The binder covered a mostly helical surface of phosphocarrier protein from Bacillaceae, where a tryptophan and several aliphatic side chains lay among polar residues.

Target sequence: MSFVKETVSRVTMTQPNIQSFIWMVHQYEADVFIHKNERKINGKSLLGLVAAFINSGDPITIITTGTDERELLEAVSAFFMGKTPSV

The binder was a nanobody, which began as: QVQLVESGGGLVQAGDSLRLSCAASGRDISNFLMGWFRQAPGKERERVASILFGGGSTDYADSVKGRFTISRDNAKRTLYLQMNTLKPEDTAVYYCAAISLEGDLYWGQGTQVTVSS

The two are predicted to dock like this:
Amino acid sequence: MSFVKETVSRVTMTQPNIQSFIWMVHQYEADVFIHKNERKINGKSLLGLVAAFINSGDPITIITTGTDERELLEAVSAFFMGKTPSV
Amino acid sequence: QVQLVESGGGLVQAGDSLRLSCAASGRDISNFLMGWFRQAPGKERERVASILFGGGSTDYADSVKGRFTISRDNAKRTLYLQMNTLKPEDTAVYYCAAISLEGDLYWGQGTQVTVSS
């Protein structure tokens, strides 16, 4: 079973916030994928995120699968809405 | 695989400095994301500092900005945390962590830092 959310990123992923993002998602057991322009990006992959070039305004689909898939979807959604992961 | 071993913890007084080290073994960590975490008794583990491969991009928790500096020496396979102007609230077990390009997560066993007033 998967949770799915379509949204528009309010952030441009840069080297500093890619770090925050990937540390955040690795606190969860579930998998996360981000779909952009028919590309499937593994949200737990450092290489995948660096190569993704997600910019503010990009339409994205967030897909989470696993035990804590709802919690992970909420966290990733908040990140792309502009919330800082660790406060 | 990768093994991380922290060192440099100890008992110090408020205002003192400490330098933590994290030695990596097993494979080349030059392209890893590296970080320092800490956990105080009764609290959740929190990220303290993070450094991306290449060494130029860093990120810090607000509570340590201006006081702590993360750095790495890829030739020595070692991650560092310079902790200046230590406060009692910095008392915690400090953990080294690493994420490979593939997304594999590794943790060290931790080193205790205790800051007395």

All structures and binding outcomes here were computed by a model, and none was measured experimentally. Numbering runs sequentially along each chain and follows no antibody scheme.

At the start, binder Leu33, Phe37, Arg47, Ser50, Ala97 and Ile99 surrounded target Trp23. The binder's CDR2 loop hydrogen-bonded to target Gln19, and Leu101 in CDR3 lay against target Leu46 and Leu47. Each step mutated the best binder so far, called the reference, and was compared with it.

Step 1 made Ser100Leu in CDR3, and predicted affinity decreased. Both side chains only grazed target Leu46, so the contacts did not explain the loss.

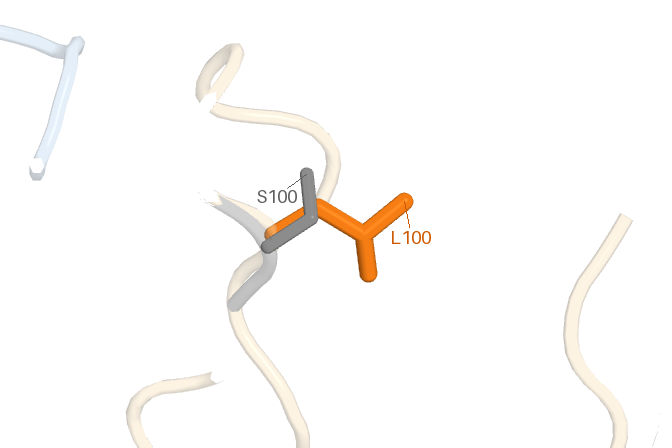
Ser100Leu is shown with the old side chain gray and the new one orange, with no target residue (blue in other close-ups) near enough to draw. Dashes in these pictures mark polar contacts in a single prediction; the text goes by what most predictions agree on, which may be fewer bonds.

Step 2 combined Leu33Val in CDR1 with Leu101His in CDR3 and was strongly disfavored by the calculation. Binder Leu33 had rested on target Gln19 and Trp23, while Leu101 had held target Leu46 and Leu47 through packing and backbone hydrogen bonds. The variant could not be placed reliably. Polar histidine may have suited those leucines poorly, but neither mutation was tested alone.

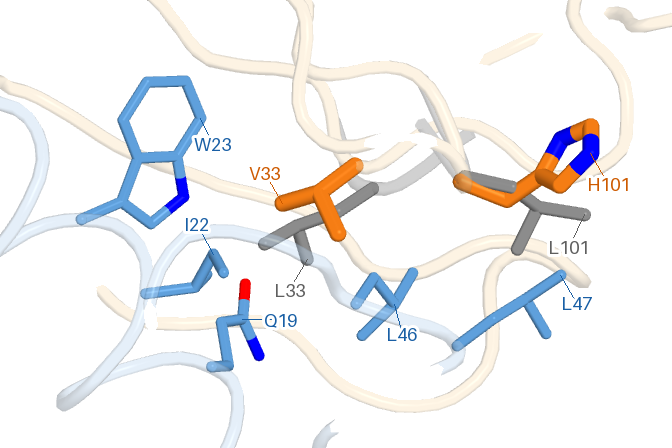
Leu33Val and Leu101His are shown with target Gln19, Trp23, Leu46 and Leu47.

Step 3, Met34Tyr in CDR1 with Ile99Leu in CDR3, left predicted affinity about the same. Leucine kept isoleucine's contacts with target Ile22, Trp23 and His26, suggesting that a similar hydrophobic side chain could serve. Binder position 34 remained peripheral.

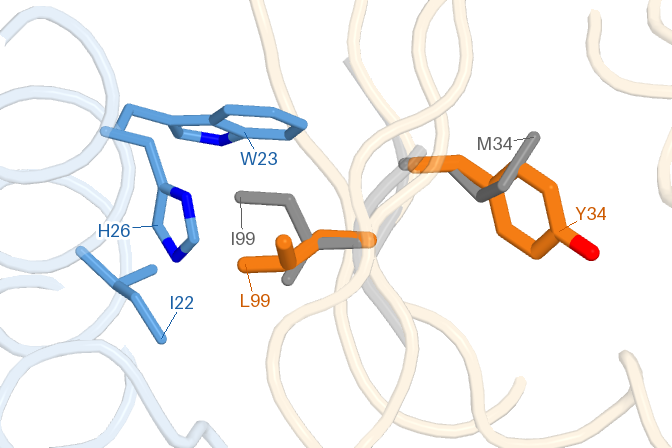
Ile99Leu and Met34Tyr appear beside target Ile22, Trp23 and His26.

In step 4, Asn31Phe in CDR1 and Ala98Leu in CDR3 had a roughly neutral predicted effect. Despite their bulk, the new residues only skimmed target Leu46 and Trp23, respectively, as before.

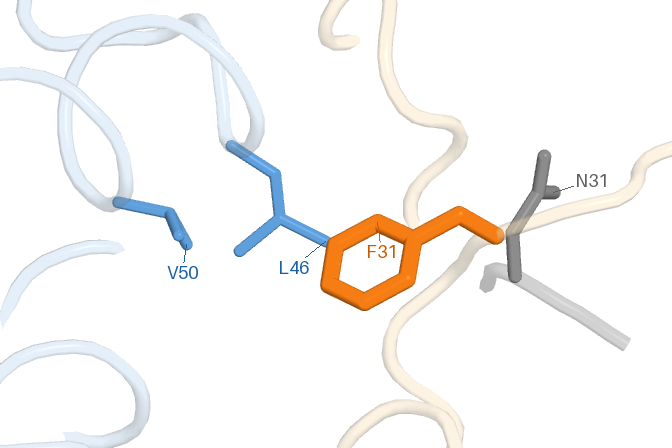
Asn31Phe is drawn with target Leu46 and Val50.

Step 5 paired Leu33Val with Phe53Trp in CDR2, and the predicted effect was negative. Binder Phe53 had leaned on target Leu46, and Leu33 on target Gln19 and Trp23. The modelled complex became uncertain, as in step 2, casting suspicion on the shared valine without isolating it.

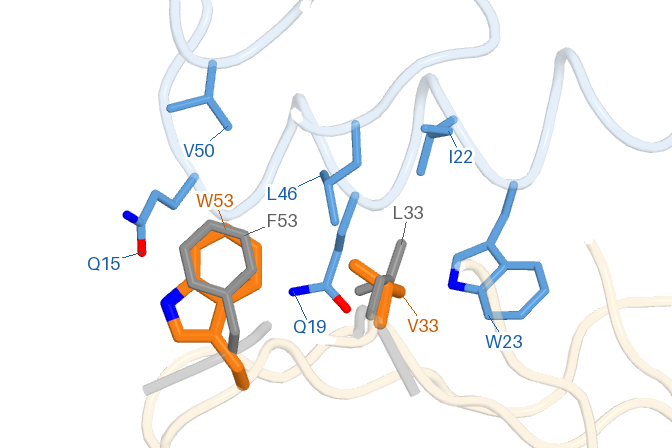
Leu33Val and Phe53Trp are shown with target Gln19, Trp23 and Leu46.

Step 6 introduced Ile51Glu in CDR2, and predicted affinity increased, making this the reference. Binder position 51 kept its backbone hydrogen bond to target Gln19, while binder Ser57 gained one to target Gln15. The glutamate added no contact itself, so it may have acted by adjusting the loop.

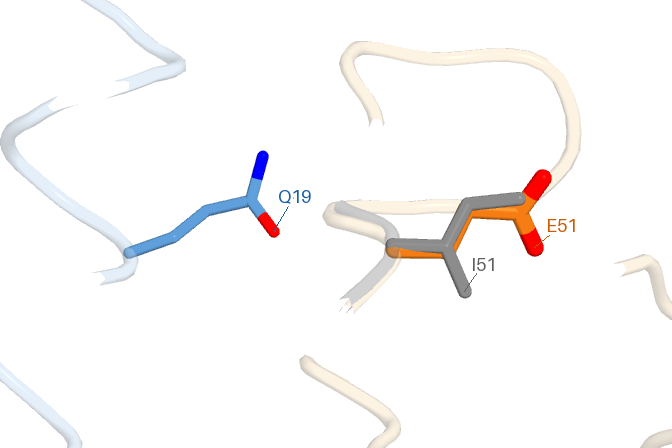
Ile51Glu appears beside target Gln19.

Step 7, Gly56Arg in CDR2 with Ile99Lys, made the nanobody far less likely to bind, by the model. Binder Gly56 had scarcely reached target Gln15, whereas Ile99 had nestled against target Ile22, Trp23 and His26. No dependable arrangement emerged, perhaps because a charge had entered that largely nonpolar contact.

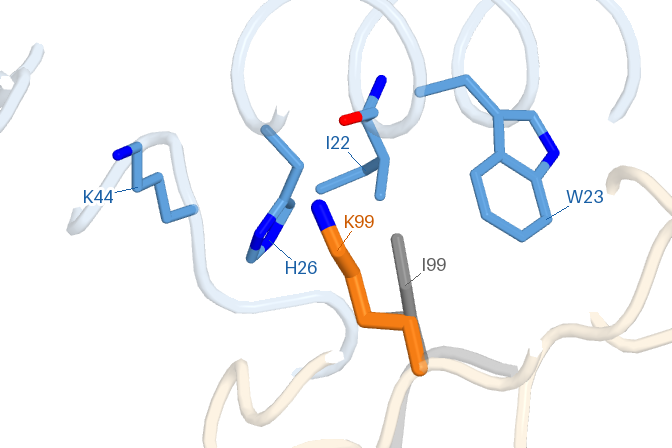
Ile99Lys, overlaid on the earlier design's pose, is shown with target Ile22, Trp23, His26 and Lys44.

Step 8 tried Ala98Thr, which the calculation disfavored. Either residue only brushed target Trp23. Elsewhere, binder Arg47 lost its hydrogen bond to target Ser20 and binder Leu101 gained a backbone bond to target Ser45, an exchange that offered no clear explanation.

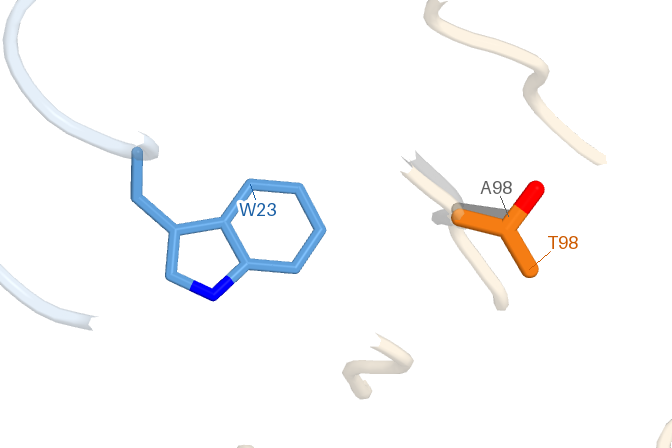
Ala98Thr is drawn with target Trp23.

In step 9, Ile99Lys came alone, and predicted affinity decreased sharply. The packing against target Ile22, Trp23 and His26 gave way to an uncertain complex. Lysine was thus sufficient for a loss like that of step 7, plausibly because burying a charge is costly.

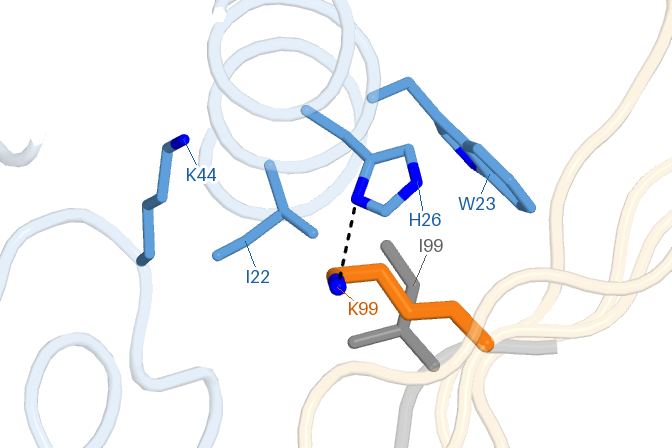
Ile99Lys appears with target Ile22, Trp23, His26 and Lys44.

Step 10 joined Asn31Asp to Ile99Arg, with a strongly negative predicted effect. The model found no convincing placement. Binder Asn31 had hardly met target Leu46, so another charge facing target Ile22 and Trp23 seemed the likelier cause.

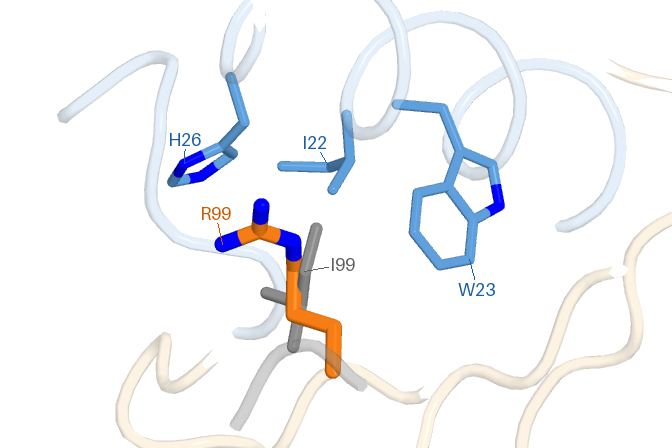
Ile99Arg is shown with target Ile22, Trp23 and His26.

Step 11 made Ser50Asn in CDR2 and Glu102Ser in CDR3, and the calculation heavily disfavored the pair. Binder Ser50 had hydrogen-bonded to target Gln19 and Trp23, but asparagine merely rested against the tryptophan. Binder Arg47 also lost its hold on target Ser20 and Trp23, and binder Glu51 its bond to target Gln19. Since binder position 102 stayed marginal, a disrupted polar network around position 50 was a reasonable inference.

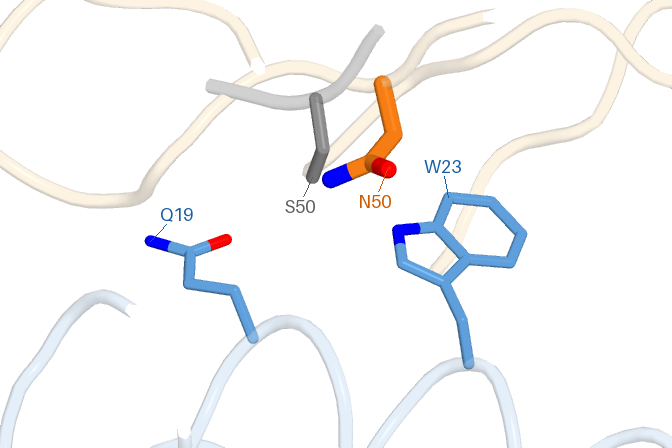
Ser50Asn appears beside target Gln19 and Trp23.

With Gly35Asp in CDR1 and Ile99Ala, step 12 greatly decreased predicted affinity. The binder's placement became unreliable. Alanine probably covered too little of target Ile22, Trp23 and His26, while aspartate put a charge where glycine had grazed that tryptophan. Either could have been responsible.

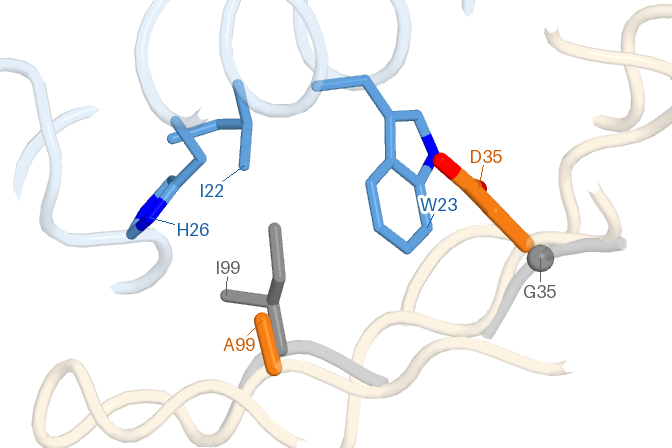
Ile99Ala and Gly35Asp, overlaid on the earlier design's pose, are shown with target Ile22, Trp23 and His26.

Step 13 combined Asn31Leu with Gly103Tyr in CDR3, and binding became much less likely, by the model. The new leucine made no lasting contact. Tyrosine reached target Lys44 and formed a backbone hydrogen bond with target His26, both barely met by glycine. However, binder Leu101 lost its packing and backbone bond with target Leu46, and binder Ser57 its bond to target Gln15. These losses apparently outweighed the gains.

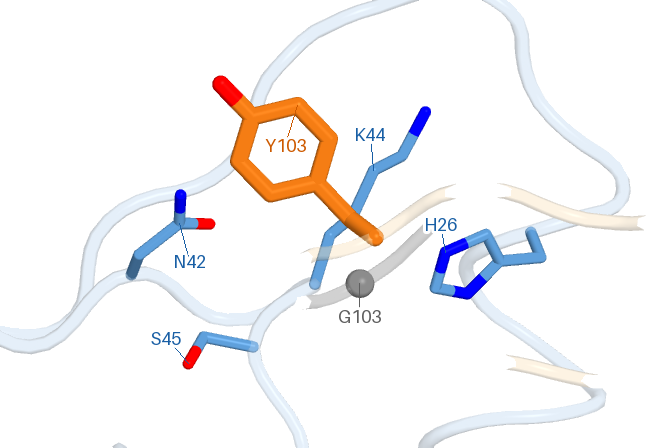
Gly103Tyr is drawn with target His26, Asn42, Lys44 and Ser45.

The predicted effect of step 14, Met34Gln with Thr58His in CDR2, was negative. The two positions stayed at the fringes of target Trp23 and Gln19, respectively. Yet binder Ser57 lost its bond to target Gln15, and binder Leu101 its packing against target Leu47, suggesting an indirect disturbance.

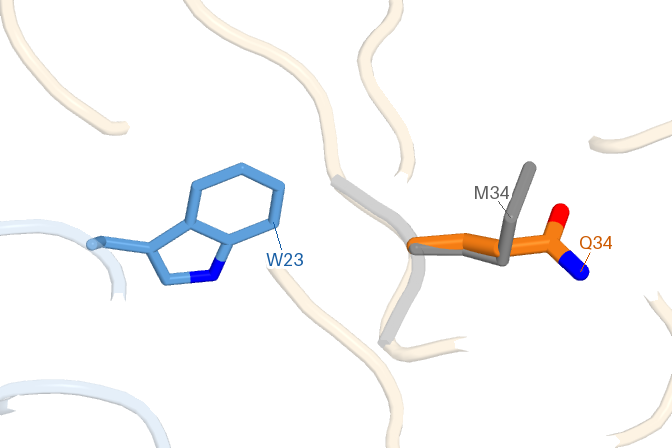
Met34Gln appears beside target Trp23.

Step 15 brought Phe32His in CDR1 and Leu52Phe in CDR2, and the calculation favored the pair, which joined Glu51 in the reference. Binder Leu52 had touched target Gln15, Gln19 and Leu46. Phenylalanine kept these and added target Ile18 and Val50, probably filling a hydrophobic patch more fully. Binder position 32 went from grazing target Leu46 to having no stable contact.

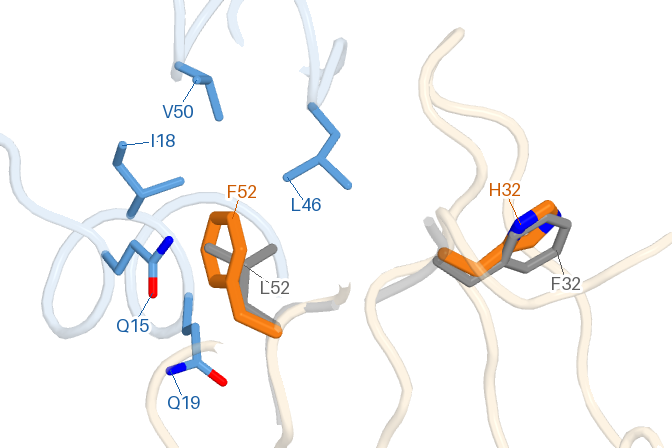
Leu52Phe and Phe32His are shown with target Gln15, Ile18, Gln19, Leu46 and Val50.

In step 16, Asn31Asp with Ala98Thr increased predicted affinity, and both entered the reference. The positions still only brushed target Leu46 and Trp23, respectively, leaving the gain unexplained. Ala98Thr alone had been disfavored in step 8, so its partner or the changed background presumably mattered.

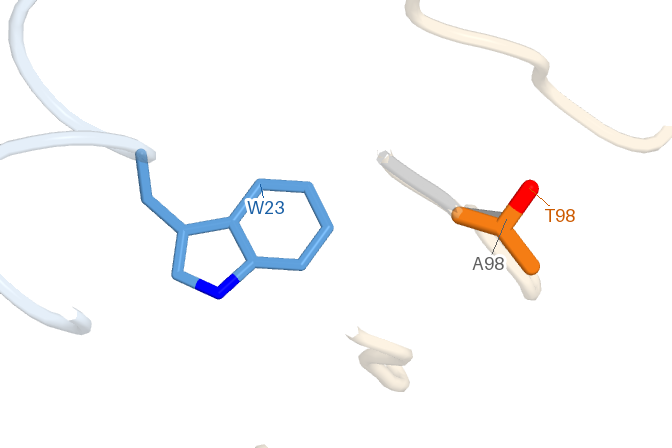
Ala98Thr appears beside target Trp23.

Step 17 made the reversal Phe52Leu, and predicted affinity decreased steeply. The contacts with target Ile18 and Val50 disappeared. This single mutation isolated the phenylalanine's value and supported the reading of step 15.

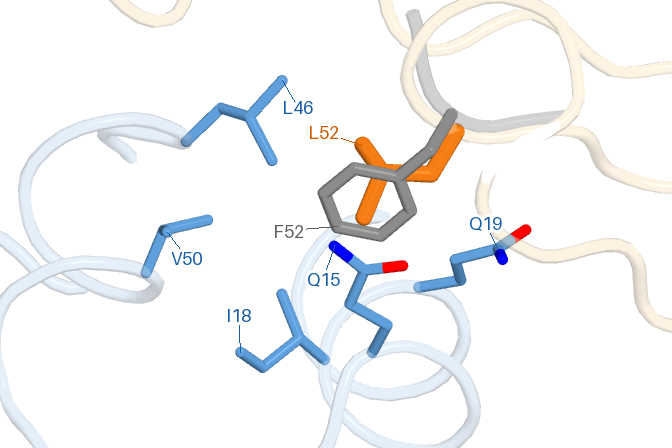
Phe52Leu is drawn with target Gln15, Ile18, Gln19, Leu46 and Val50.

Step 18, Ile99Glu with Leu101Ile, was strongly disfavored by the calculation. No trustworthy complex resulted. A negative charge probably suited target Ile22 and Trp23 no better than a positive one, though isoleucine, which branches next to the backbone, might also have disturbed the bonds to target Ser45, Leu46 and Leu47.

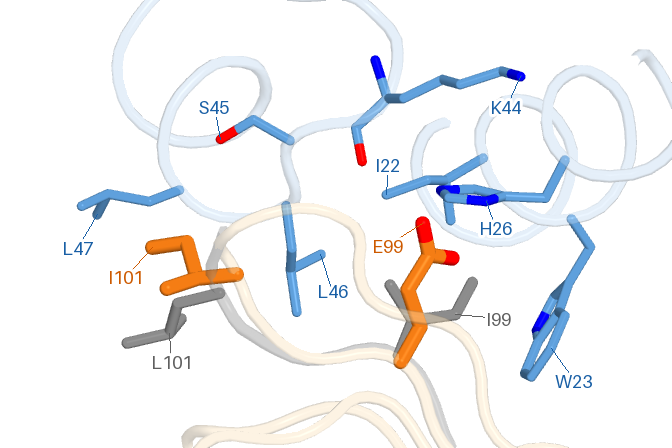
Ile99Glu and Leu101Ile, overlaid on the earlier design's pose, are shown with target Ile22, Trp23, His26, Leu46 and Leu47.

Step 19 tested Leu33Gln, and the predicted effect was large and negative. Leucine had lain against target Gln19 and Trp23, and with glutamine the model could not settle on a placement. Together with the valine variants, this suggested that both reach and hydrophobicity mattered there.

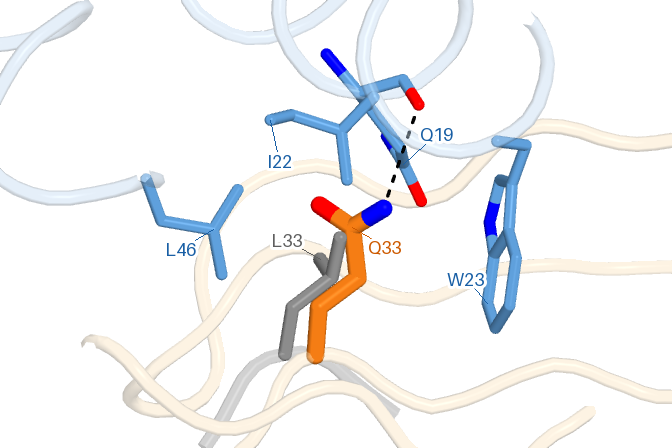
Leu33Gln appears with target Gln19, Ile22, Trp23 and Leu46.

The best design came from step 16 and carried Asn31Asp, Phe32His, Ile51Glu, Leu52Phe and Ala98Thr. Its interface was confidently modelled, and its predicted affinity was far above that of the starting nanobody.

Final sequence: QVQLVESGGGLVQAGDSLRLSCAASGRDISDHLMGWFRQAPGKERERVASEFFGGGSTDYADSVKGRFTISRDNAKRTLYLQMNTLKPEDTAVYYCATISLEGDLYWGQGTQVTVSS

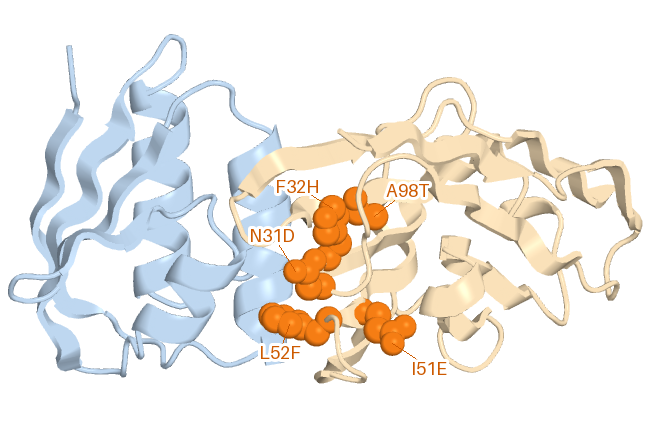
The final complex is shown with the target pale blue, the binder pale orange and the side chains that differ from the start as orange spheres.

On this target, the predictions favored hydrophobic packing supported by hydrogen bonds. The binder did best with phenylalanine at 52 reaching target Ile18 and Val50, leucine at 33 and isoleucine or leucine at 99 against target Trp23, and leucine at 101 on target Leu46 and Leu47. A small serine at binder position 50 appeared to suit target Gln19 and Trp23, although positions 50 and 101 were mutated only in pairs. Binder Glu51, and Asp31 together with Thr98, were favored without new contacts of their own. The predictions argued against a charge at binder position 99, a shorter or polar residue at 33, and added bulk at the rim that came at the expense of central contacts.